# An antibody Fv against a bacterial zinc-binding protein

The surface this antibody covers on its target, a bacterial zinc-binding protein, consists mostly of helices and loops, with charged and nonpolar side chains lying close together.

Target sequence: MMEDNKENVCSAAPTLIFACSGAADVGAIADRAARKLTADGAGKMYCLAGIGGRVPGILKTTEEAEKILAIDGCPLDCTKLSLEEAGFTEFEHIKVTDLDLEKGKSPATDENIATVVQAMLLKLSD

Starting Fv: VH: QVQLVQSGAEVKKPGSSVKVSCKASGGTFSSITIHWVRQAPGQGLEWIGRIIISKDKTNYNQKFKGRATITADKSTSTAYMELSSLRSEDTAVYYCARGRKNSVGYLAYWGQGTLVTVSS VL: QIQLTQSPSSLSASVGDRVTITCSASSSVYFIYWYQQKPGKAPKAWIYYTIFLASGVPSRFSGSGSGTDYTLTISSLQPEDFATYYCQQTHRGITTFGGGTKVEIK

This is the structural model for those sequences.
Amino acid sequence: MMEDNKENVCSAAPTLIFACSGAADVGAIADRAARKLTADGAGKMYCLAGIGGRVPGILKTTEEAEKILAIDGCPLDCTKLSLEEAGFTEFEHIKVTDLDLEKGKSPATDENIATVVQAMLLKLSD
Amino acid sequence: QVQLVQSGAEVKKPGSSVKVSCKASGGTFSSITIHWVRQAPGQGLEWIGRIIISKDKTNYNQKFKGRATITADKSTSTAYMELSSLRSEDTAVYYCARGRKNSVGYLAYWGQGTLVTVSS
Amino acid sequence: QIQLTQSPSSLSASVGDRVTITCSASSSVYFIYWYQQKPGKAPKAWIYYTIFLASGVPSRFSGSGSGTDYTLTISSLQPEDFATYYCQQTHRGITTFGGGTKVEIK
């Protein structure tokens, strides 16, 4: 029925969203942006801790994803590095601090969250 | 569909070099990882190295460091493995292999193999 | 680098037998892959992330394990299962294979 290079077609392959949920304000913005993208239907927020723990079902679903979105709060790049260490190199990546939001000076307001959501949506449309 | 097509068999003398090619189709070449694996007659699989094409990043089995060179040409969607200072024990079938999209460590698709014979 | 030791190196069994192949890692790994190779052919991906069957692999195959000890099991051996099976891991960009287990049908 399906070719090997179509393994993600047997069910609708999701766009998966991984976010840094770090303690800093920019980490909270990343987390909430991923949740807002999910609520708005742009993808499904998935478990970054499962990537770190190499949970087989999470790895399988991530490998089969149509697209992978990675949101980091700050230059530590915890989301990006977690994905790369688990063997995933192809994803769209944004960093909250690249959007003129400073660590320690950027509370997780609706406005700041929307800035990150909009930046990710632009990457998806391109 | 994913396909990896390798160059043809080669006969080489000790001390020379060989360069095996692997043309990839059925996907975006810049987004894949190409591995090289060899198998001597009657023996098991031996990993030589890999290249993550999007990052131009290589890793090698320590046994082959200094002799193996893995490269890729994005314009032709072709990866290469060159092995220098050949010896008789380098006689083997050389395979290229790649993962599915989004992954670098799983060898989901394999080329047909290239026999390299090193004899005096 | 992490060494993988497969056991047994070869075995002979009858159609219908339950066959178990082991793969032991020199240090803990998160998961392994399995490949099937028939004589004269390139290897085929068989099991990934320890437990998932590659496309087209019959359900009589299963994988299990964690840490350093992993298994591939064939619940009821069939004639087409004659092949050599290899385990594989990748850690920090370095890939290693087990030595292989040759399965022969009586």
């Amino acid at each position: 029925m399906m070719e090997d290079n179509k393994e993600n077609v047997c069910s609708a392959a999701p766009t998966l969203i991984f976010a840094c949920s770090g303690a800093a304000d920019v980490g909270a913005i990343a987390d909430r942006a991923a949740r807002k993208l999910t609520a708005d239907g742009a993808g499904k927020m998935y478990c970054l801790a499962g990537i770190g723990g190499r949970v087989p079902g999470i790895l399988k679903t991530t490998e089969e994803a149509e697209k992978i979105l990675a949101i980091d709060g700050c230059p530590l790049d915890c989301t990006k590095l977690s994905l790369e260490e688990a063997g995933f190199t192809e994803f769209e990546h944004i960093k909250v601090t690249d959007l003129d939001l400073e660590k320690g000076k950027s509370p997780a307001t609706d406005e700041n969250i929307a800035t990150v959501v909009q930046a990710m949506l632009l990457k998806l449309s391109d | 569909q994913v396909q990896l097509v390798q160059s043809g068999a080669e006969v080489k003398k000790p001390g020379s070099s060989v360069k095996v090619s692997c043309k990839a189709s059925g996907g975006t070449f810049s987004s894949i990882t190409i591995h090289w694996v060899r198998q001597a007659p009657g023996q098991g699989l031996e990993w030589i190295g890999r290249i993550i094409i999007s990052k131009d990043k290589t890793n090698y089995n320590q046994k082959f460091k200094g002799r193996a060179t893995i490269t890729a040409d994005k314009s032709t969607s072709t990866a290469y493995m060159e092995l220098s200072s050949l010896r008789s024990e380098d006689t083997a079938v050389y395979y290229c292999a790649r993962g599915r999209k989004n992954s670098v460590g799983y060898l989901a698709y394999w080329g047909q193999g290239t026999l390299v014979t090193v004899s005096s | 680098q992490i060494q993988l030791t497969q056991s047994p190196s070869s075995l002979s069994a009858s159609v219908g037998d339950r066959v178990t192949i082991t793969c032991s890692a020199s240090s803990s790994v998160y998961f392994i892959y399995w490949y099937q190779q028939k004589p004269g052919k390139a290897p085929k991906a068989w099991i990934y992330y320890t437990i998932f069957l590659a496309s087209g692999v019959p359900s009589r195959f299963s994988g299990s394990g964690s840490g350093t000890d992993y298994t591939l099991t064939i619940s009821s051996l069939q004639p087409e299962d004659f092949a050599t099976y290899y385990c594989q891991q990748t850690h920090r960009g370095i890939t290693t294979f087990g030595g292989g287990t040759k399965v022969e049908i009586k």

Heavy-chain residues carry the prefix H:, light-chain residues L:, and target residues none; numbering is sequential along each chain. All structures and binding changes here are predictions of a computational model, not experimental observations. Each trial makes one mutation in the baseline, the best design so far, and is judged against it.

## Trial 1

What does arginine do in place of L:Tyr49, in CDR-L2?

Prediction: The modelled interface deteriorates sharply. The tyrosine rests against Leu59 and Lys60 on a target helix, whereas the arginine variant cannot be placed with confidence. The tyrosine's particular fit is probably lost, and a positive charge near Lys60 may add to the cost.

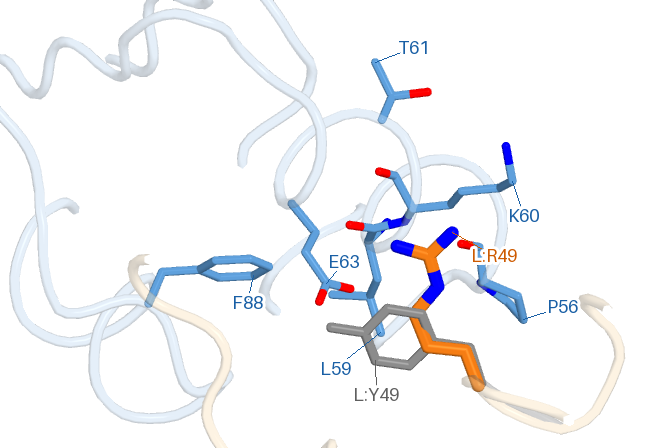
Arginine in place of L:Tyr49, overlaid on the baseline pose near Leu59 and Lys60, with the old side chain gray, the new one orange and target residues blue. Each close-up shows one of several predicted models, with close polar atoms joined by dashes; some don't hold up in repeat predictions, and the text doesn't count them.

## Trial 2

How does glutamate fare in place of L:Phe52, in the same loop?

Prediction: It scores far below the baseline. The phenylalanine ring covers Pro56, Gly57 and Lys60, and no reliable pose emerges without it. Although glutamate could in principle pair with lysine, this patch seems to need a broad nonpolar face.

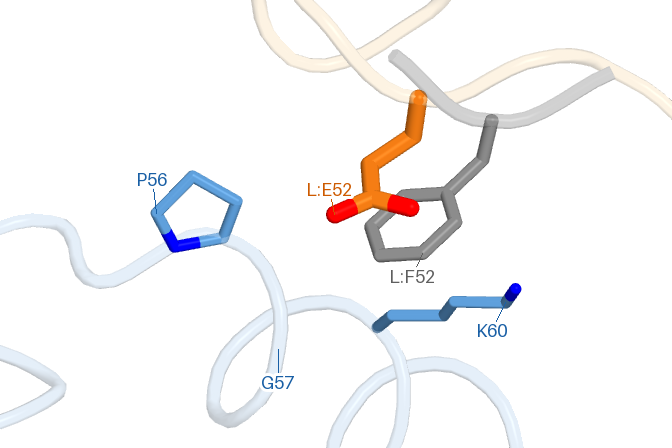
Glutamate in place of L:Phe52, with Pro56, Gly57 and Lys60.

## Trial 3

What follows from asparagine in place of H:Lys55, in CDR-H2?

Prediction: The mutation is predicted to impair binding. Lysine lies against Thr89 in a target loop; where the variant sits is uncertain. The shorter, neutral asparagine may give up both that reach and an attraction to nearby Glu84.

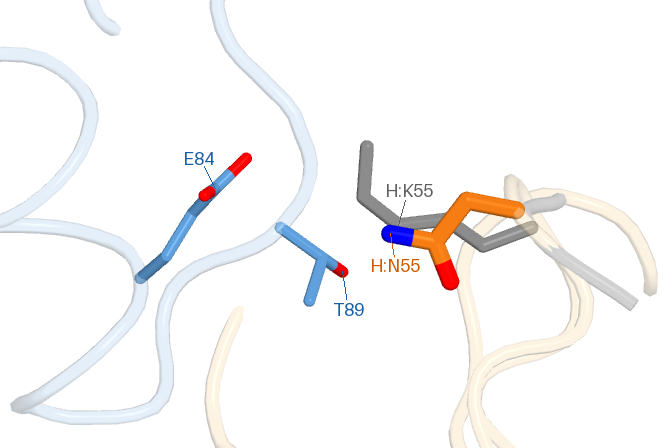
Asparagine in place of H:Lys55, with Glu84 and Thr89.

## Trial 4

What about serine in place of L:Phe52?

Prediction: The predicted effect is strongly negative. The ring that meets Pro56, Gly57 and Lys60 is gone, and the model finds no convincing arrangement. Since neutral serine and charged glutamate both fare badly, losing the ring is the likelier shared cause.

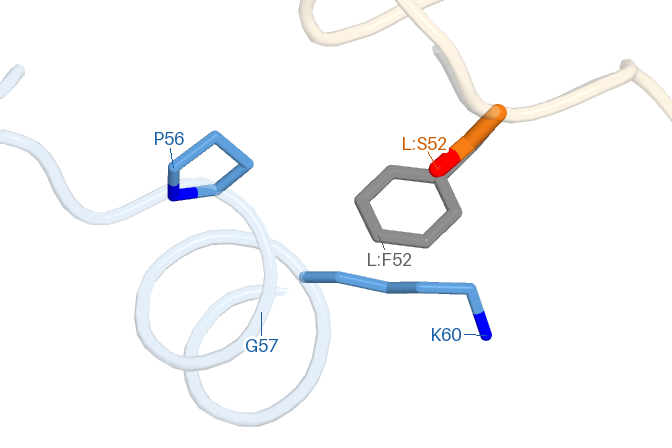
Serine in place of L:Phe52, overlaid on the baseline pose beside Pro56, Gly57 and Lys60.

## Trial 5

In CDR-L3, what is the effect of tyrosine in place of L:Arg92?

Prediction: The variant is inferior by the score. Arginine forms a salt bridge with Glu85, which an uncharged tyrosine cannot reproduce. That plausibly explains the decline, though the new pose is too uncertain to interpret.

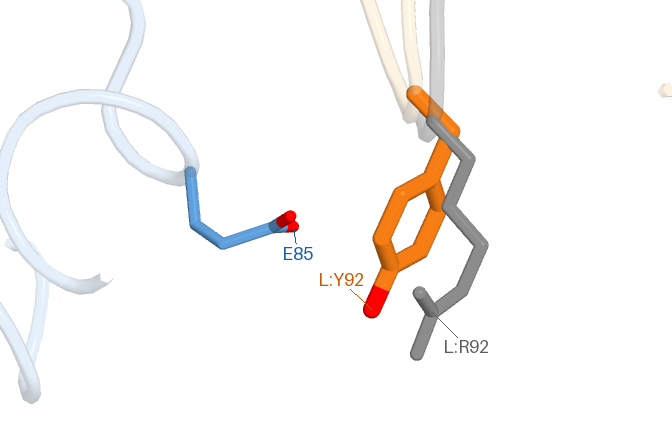
Tyrosine in place of L:Arg92, with Glu85.

## Trial 6

How does the design respond to leucine in place of H:Lys55?

Prediction: The modelled interface deteriorates greatly. No dependable pose shows leucine taking over the contact with Thr89. Taken with the asparagine result, this suggests that lysine's length or charge matters, and that hydrocarbon alone is insufficient.

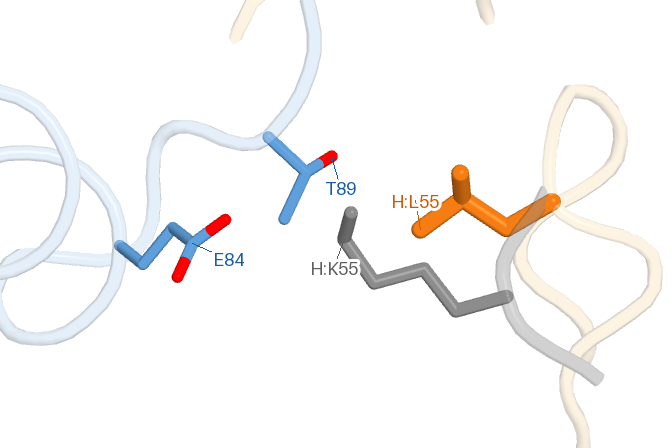
Leucine in place of H:Lys55, with Glu84 and Thr89.

## Trial 7

What happens with threonine in place of H:Val104, in CDR-H3?

Prediction: This mutation is predicted to improve binding. Valine sits against Gly87 and Thr89, and its backbone hydrogen-bonds to that of Gly87. Threonine, similarly branched, keeps all of this and adds a hydrogen bond to the Gly87 backbone. The gain likely comes from supplying a hydroxyl without disturbing the fit. H:Thr104 joins the baseline.

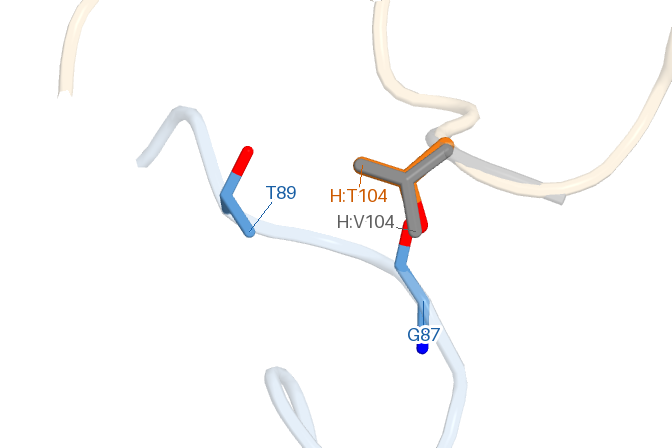
Threonine in place of H:Val104, with Gly87 and Thr89.

## Trial 8

What does phenylalanine do in place of L:Tyr49?

Prediction: It is far inferior by the score. Only the hydroxyl is removed from the residue lying against Leu59 and Lys60, yet the complex can no longer be modelled confidently. The hydroxyl appears important, although those packing contacts do not explain why.

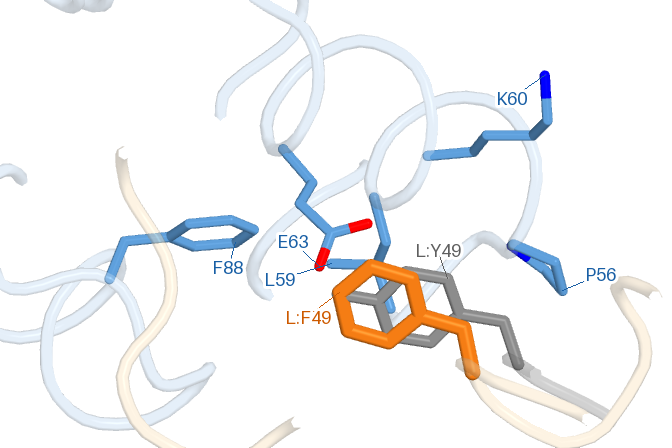
Phenylalanine in place of L:Tyr49, with Leu59, Lys60 and Glu63 among its neighbours.

## Trial 9

In CDR-L1, what comes of phenylalanine in place of L:Tyr30?

Prediction: The variant scores about level with the baseline. Either ring leans on Arg54, so this hydroxyl seems to contribute little. The same chemical change can evidently have very different consequences at different sites. The mutation is not carried forward.

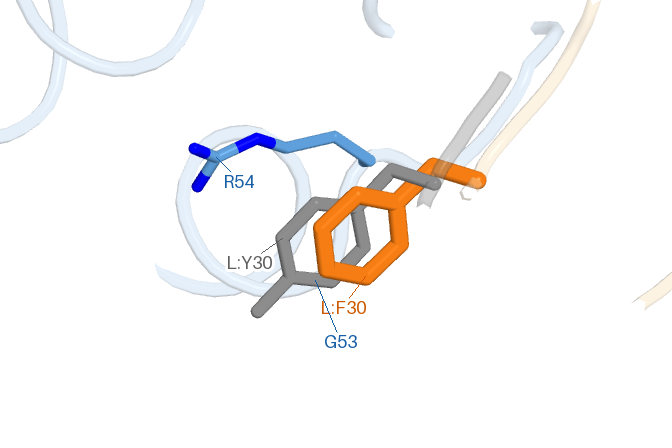
Phenylalanine in place of L:Tyr30, with Gly53 and Arg54.

## Trial 10

How does asparagine fare in place of H:Ser30, in CDR-H1?

Prediction: The predicted effect is essentially neutral. Both residues only graze Glu90, probably leaving this position too peripheral for the exchange to matter. The baseline keeps serine.

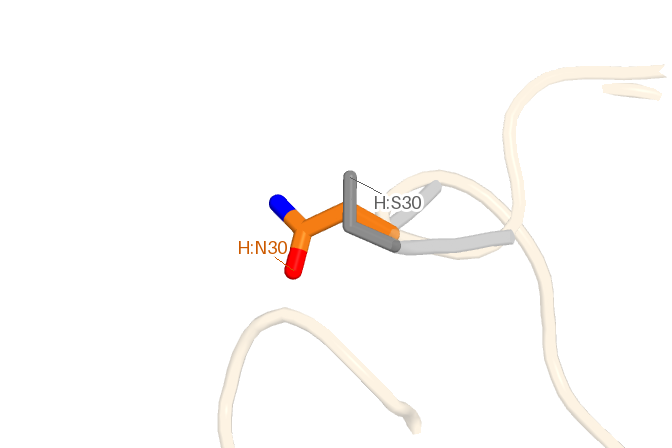
Asparagine in place of H:Ser30, with no target residue close enough to be drawn.

## Trial 11

What is the effect of arginine in place of H:Tyr106, in CDR-H3?

Prediction: The modelled interface improves. Tyrosine scarcely reaches Glu63, whereas arginine forms salt bridges with both Glu7 and Glu63. H:Ser103 also gains a hydrogen bond to Glu63. A long, positive side chain appears well matched to these acidic residues, and H:Arg106 is carried forward alongside H:Thr104.

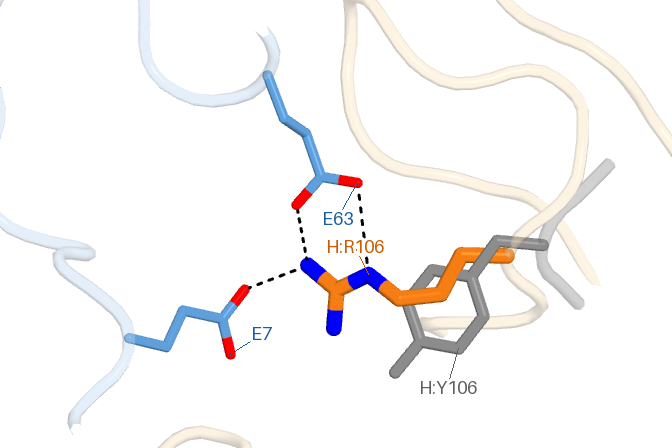
Arginine in place of H:Tyr106, with Glu7 and Glu63.

## Trial 12

On this baseline, what happens with threonine in place of L:Tyr49?

Prediction: It is predicted to impair binding severely. The tyrosine now contacts Pro56, Leu59, Lys60 and Glu63, while the threonine variant yields no trustworthy pose. Phenylalanine offers a ring and threonine a hydroxyl, but the site seems to need both, arranged as in tyrosine.

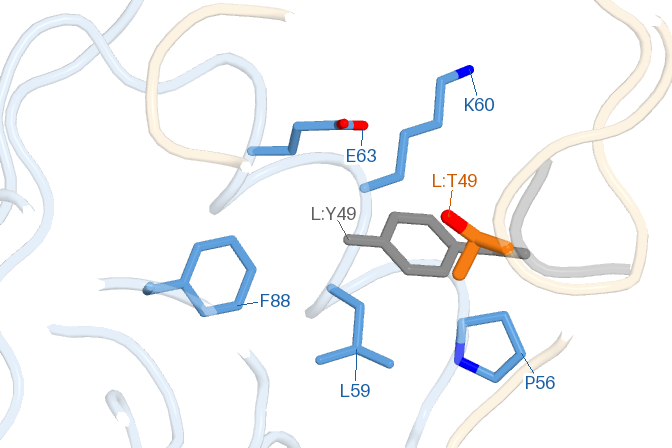
Threonine in place of L:Tyr49, with Pro56, Leu59, Lys60 and Glu63.

## Trial 13

What does tryptophan do in place of L:Tyr48, a framework residue?

Prediction: The variant scores below the baseline. Tyrosine touches Glu7 and Lys60; tryptophan meets Lys60, Glu63 and Glu64 in a shifted pose. L:Tyr49 gains a hydrogen bond to Glu63, but packing is lost between H:Asn102 and Phe88, L:Phe31 and Arg54, and L:Ile51 and Pro56. Accommodating the larger ring may cost more elsewhere than it returns locally.

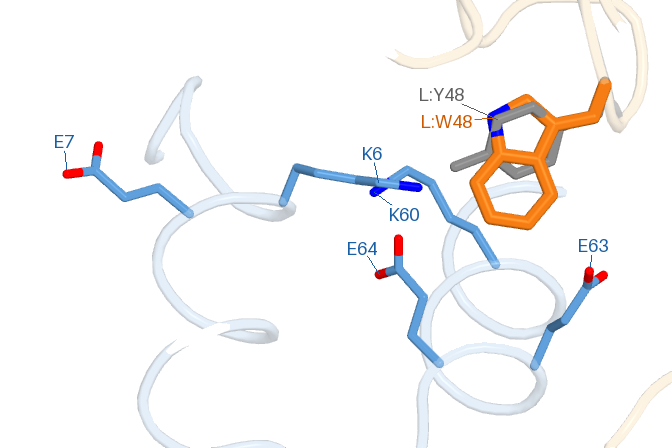
Tryptophan in place of L:Tyr48, with Glu7, Lys60, Glu63 and Glu64.

## Trial 14

What follows from threonine in place of H:Arg106?

Prediction: The predicted effect is negative. The salt bridges to Glu7 and Glu63 give way to a hydrogen bond with Glu63. L:Tyr49 also gains a hydrogen bond to that glutamate, but H:Ser103 loses its own, and H:Asn102 loses contact with Phe88. Both tyrosine and threonine trail arginine here, which points to the value of its charge and reach. Arginine stays.

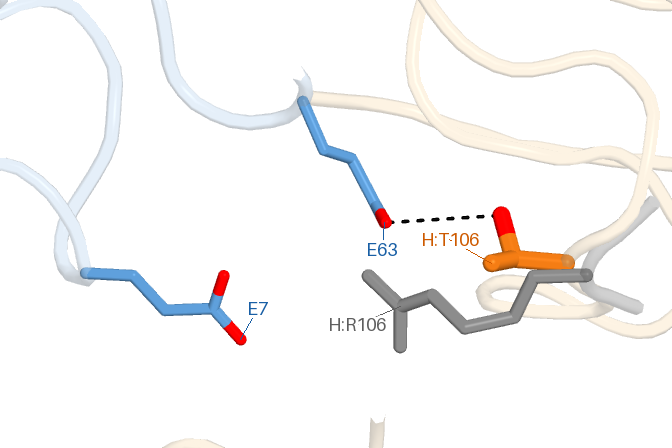
Threonine in place of H:Arg106, with Glu7 and Glu63.

## Trial 15

How does the design respond to glycine in place of L:Tyr30?

Prediction: It is superior by the score. Glycine hardly meets Arg54, on which the tyrosine rests, so local contacts do not explain the gain. The pose shifts, with H:Arg106 settling against Glu63 and H:Asn102 parting from Phe88. Removing the ring, which phenylalanine retains, or making the loop more flexible may let the Fv sit more favorably. L:Gly30 enters the baseline.

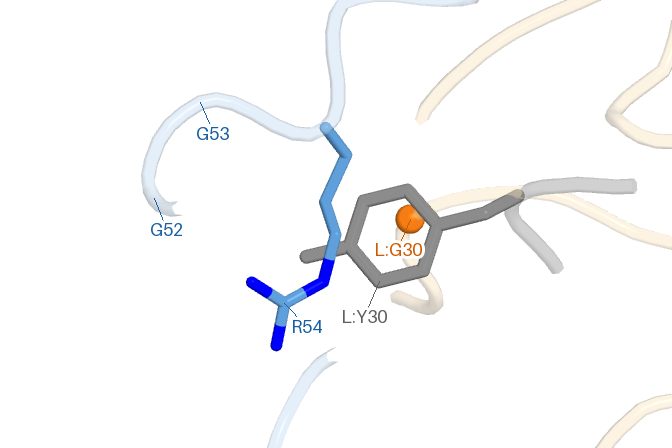
Glycine in place of L:Tyr30, with Gly52, Gly53 and Arg54.

## The resulting design

The best design in the series has threonine in place of H:Val104, arginine in place of H:Tyr106 and glycine in place of L:Tyr30. It scores far above the starting Fv, and its interface is predicted with confidence.

Final Fv: VH: QVQLVQSGAEVKKPGSSVKVSCKASGGTFSSITIHWVRQAPGQGLEWIGRIIISKDKTNYNQKFKGRATITADKSTSTAYMELSSLRSEDTAVYYCARGRKNSTGRLAYWGQGTLVTVSS VL: QIQLTQSPSSLSASVGDRVTITCSASSSVGFIYWYQQKPGKAPKAWIYYTIFLASGVPSRFSGSGSGTDYTLTISSLQPEDFATYYCQQTHRGITTFGGGTKVEIK

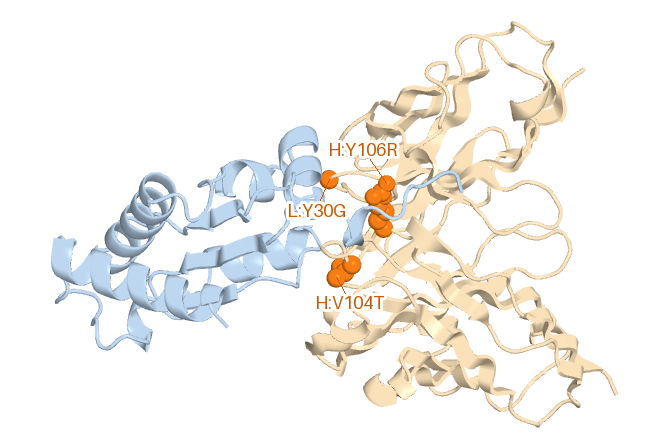
The whole final complex, with the target pale blue, the binder pale orange and the side chains that differ from the start as orange spheres.

## What does this target want from a binder?

The predictions favor positive side chains facing the target's glutamates. In the final model, H:Arg100 and H:Arg106 form salt bridges with Glu63, and L:Arg92 with Glu85, while Glu7 pairs with H:Arg98. Against Thr89, H:Lys55 is preferred to either neutral replacement.

Along the target's backbone, they favor compact hydrogen-bonding groups. H:Thr104 bonds to Gly87 while preserving a valine-like fit. H:Asn102 bonds to the backbone of Thr62, Glu63 and Ala65, though no trial tests its contribution.

The helical patch around Pro56, Leu59 and Lys60 is best served by particular aromatics: L:Tyr49 with both ring and hydroxyl, L:Phe52 with its nonpolar face, and L:Tyr48 in preference to tryptophan. Beside Arg54, by contrast, L:Gly30 is favored over either ring tried.

For predicted binding, the changes to avoid are replacing those CDR-L2 aromatics, enlarging L:Tyr48, and removing the positive side chains of H:Lys55, H:Arg106 or L:Arg92.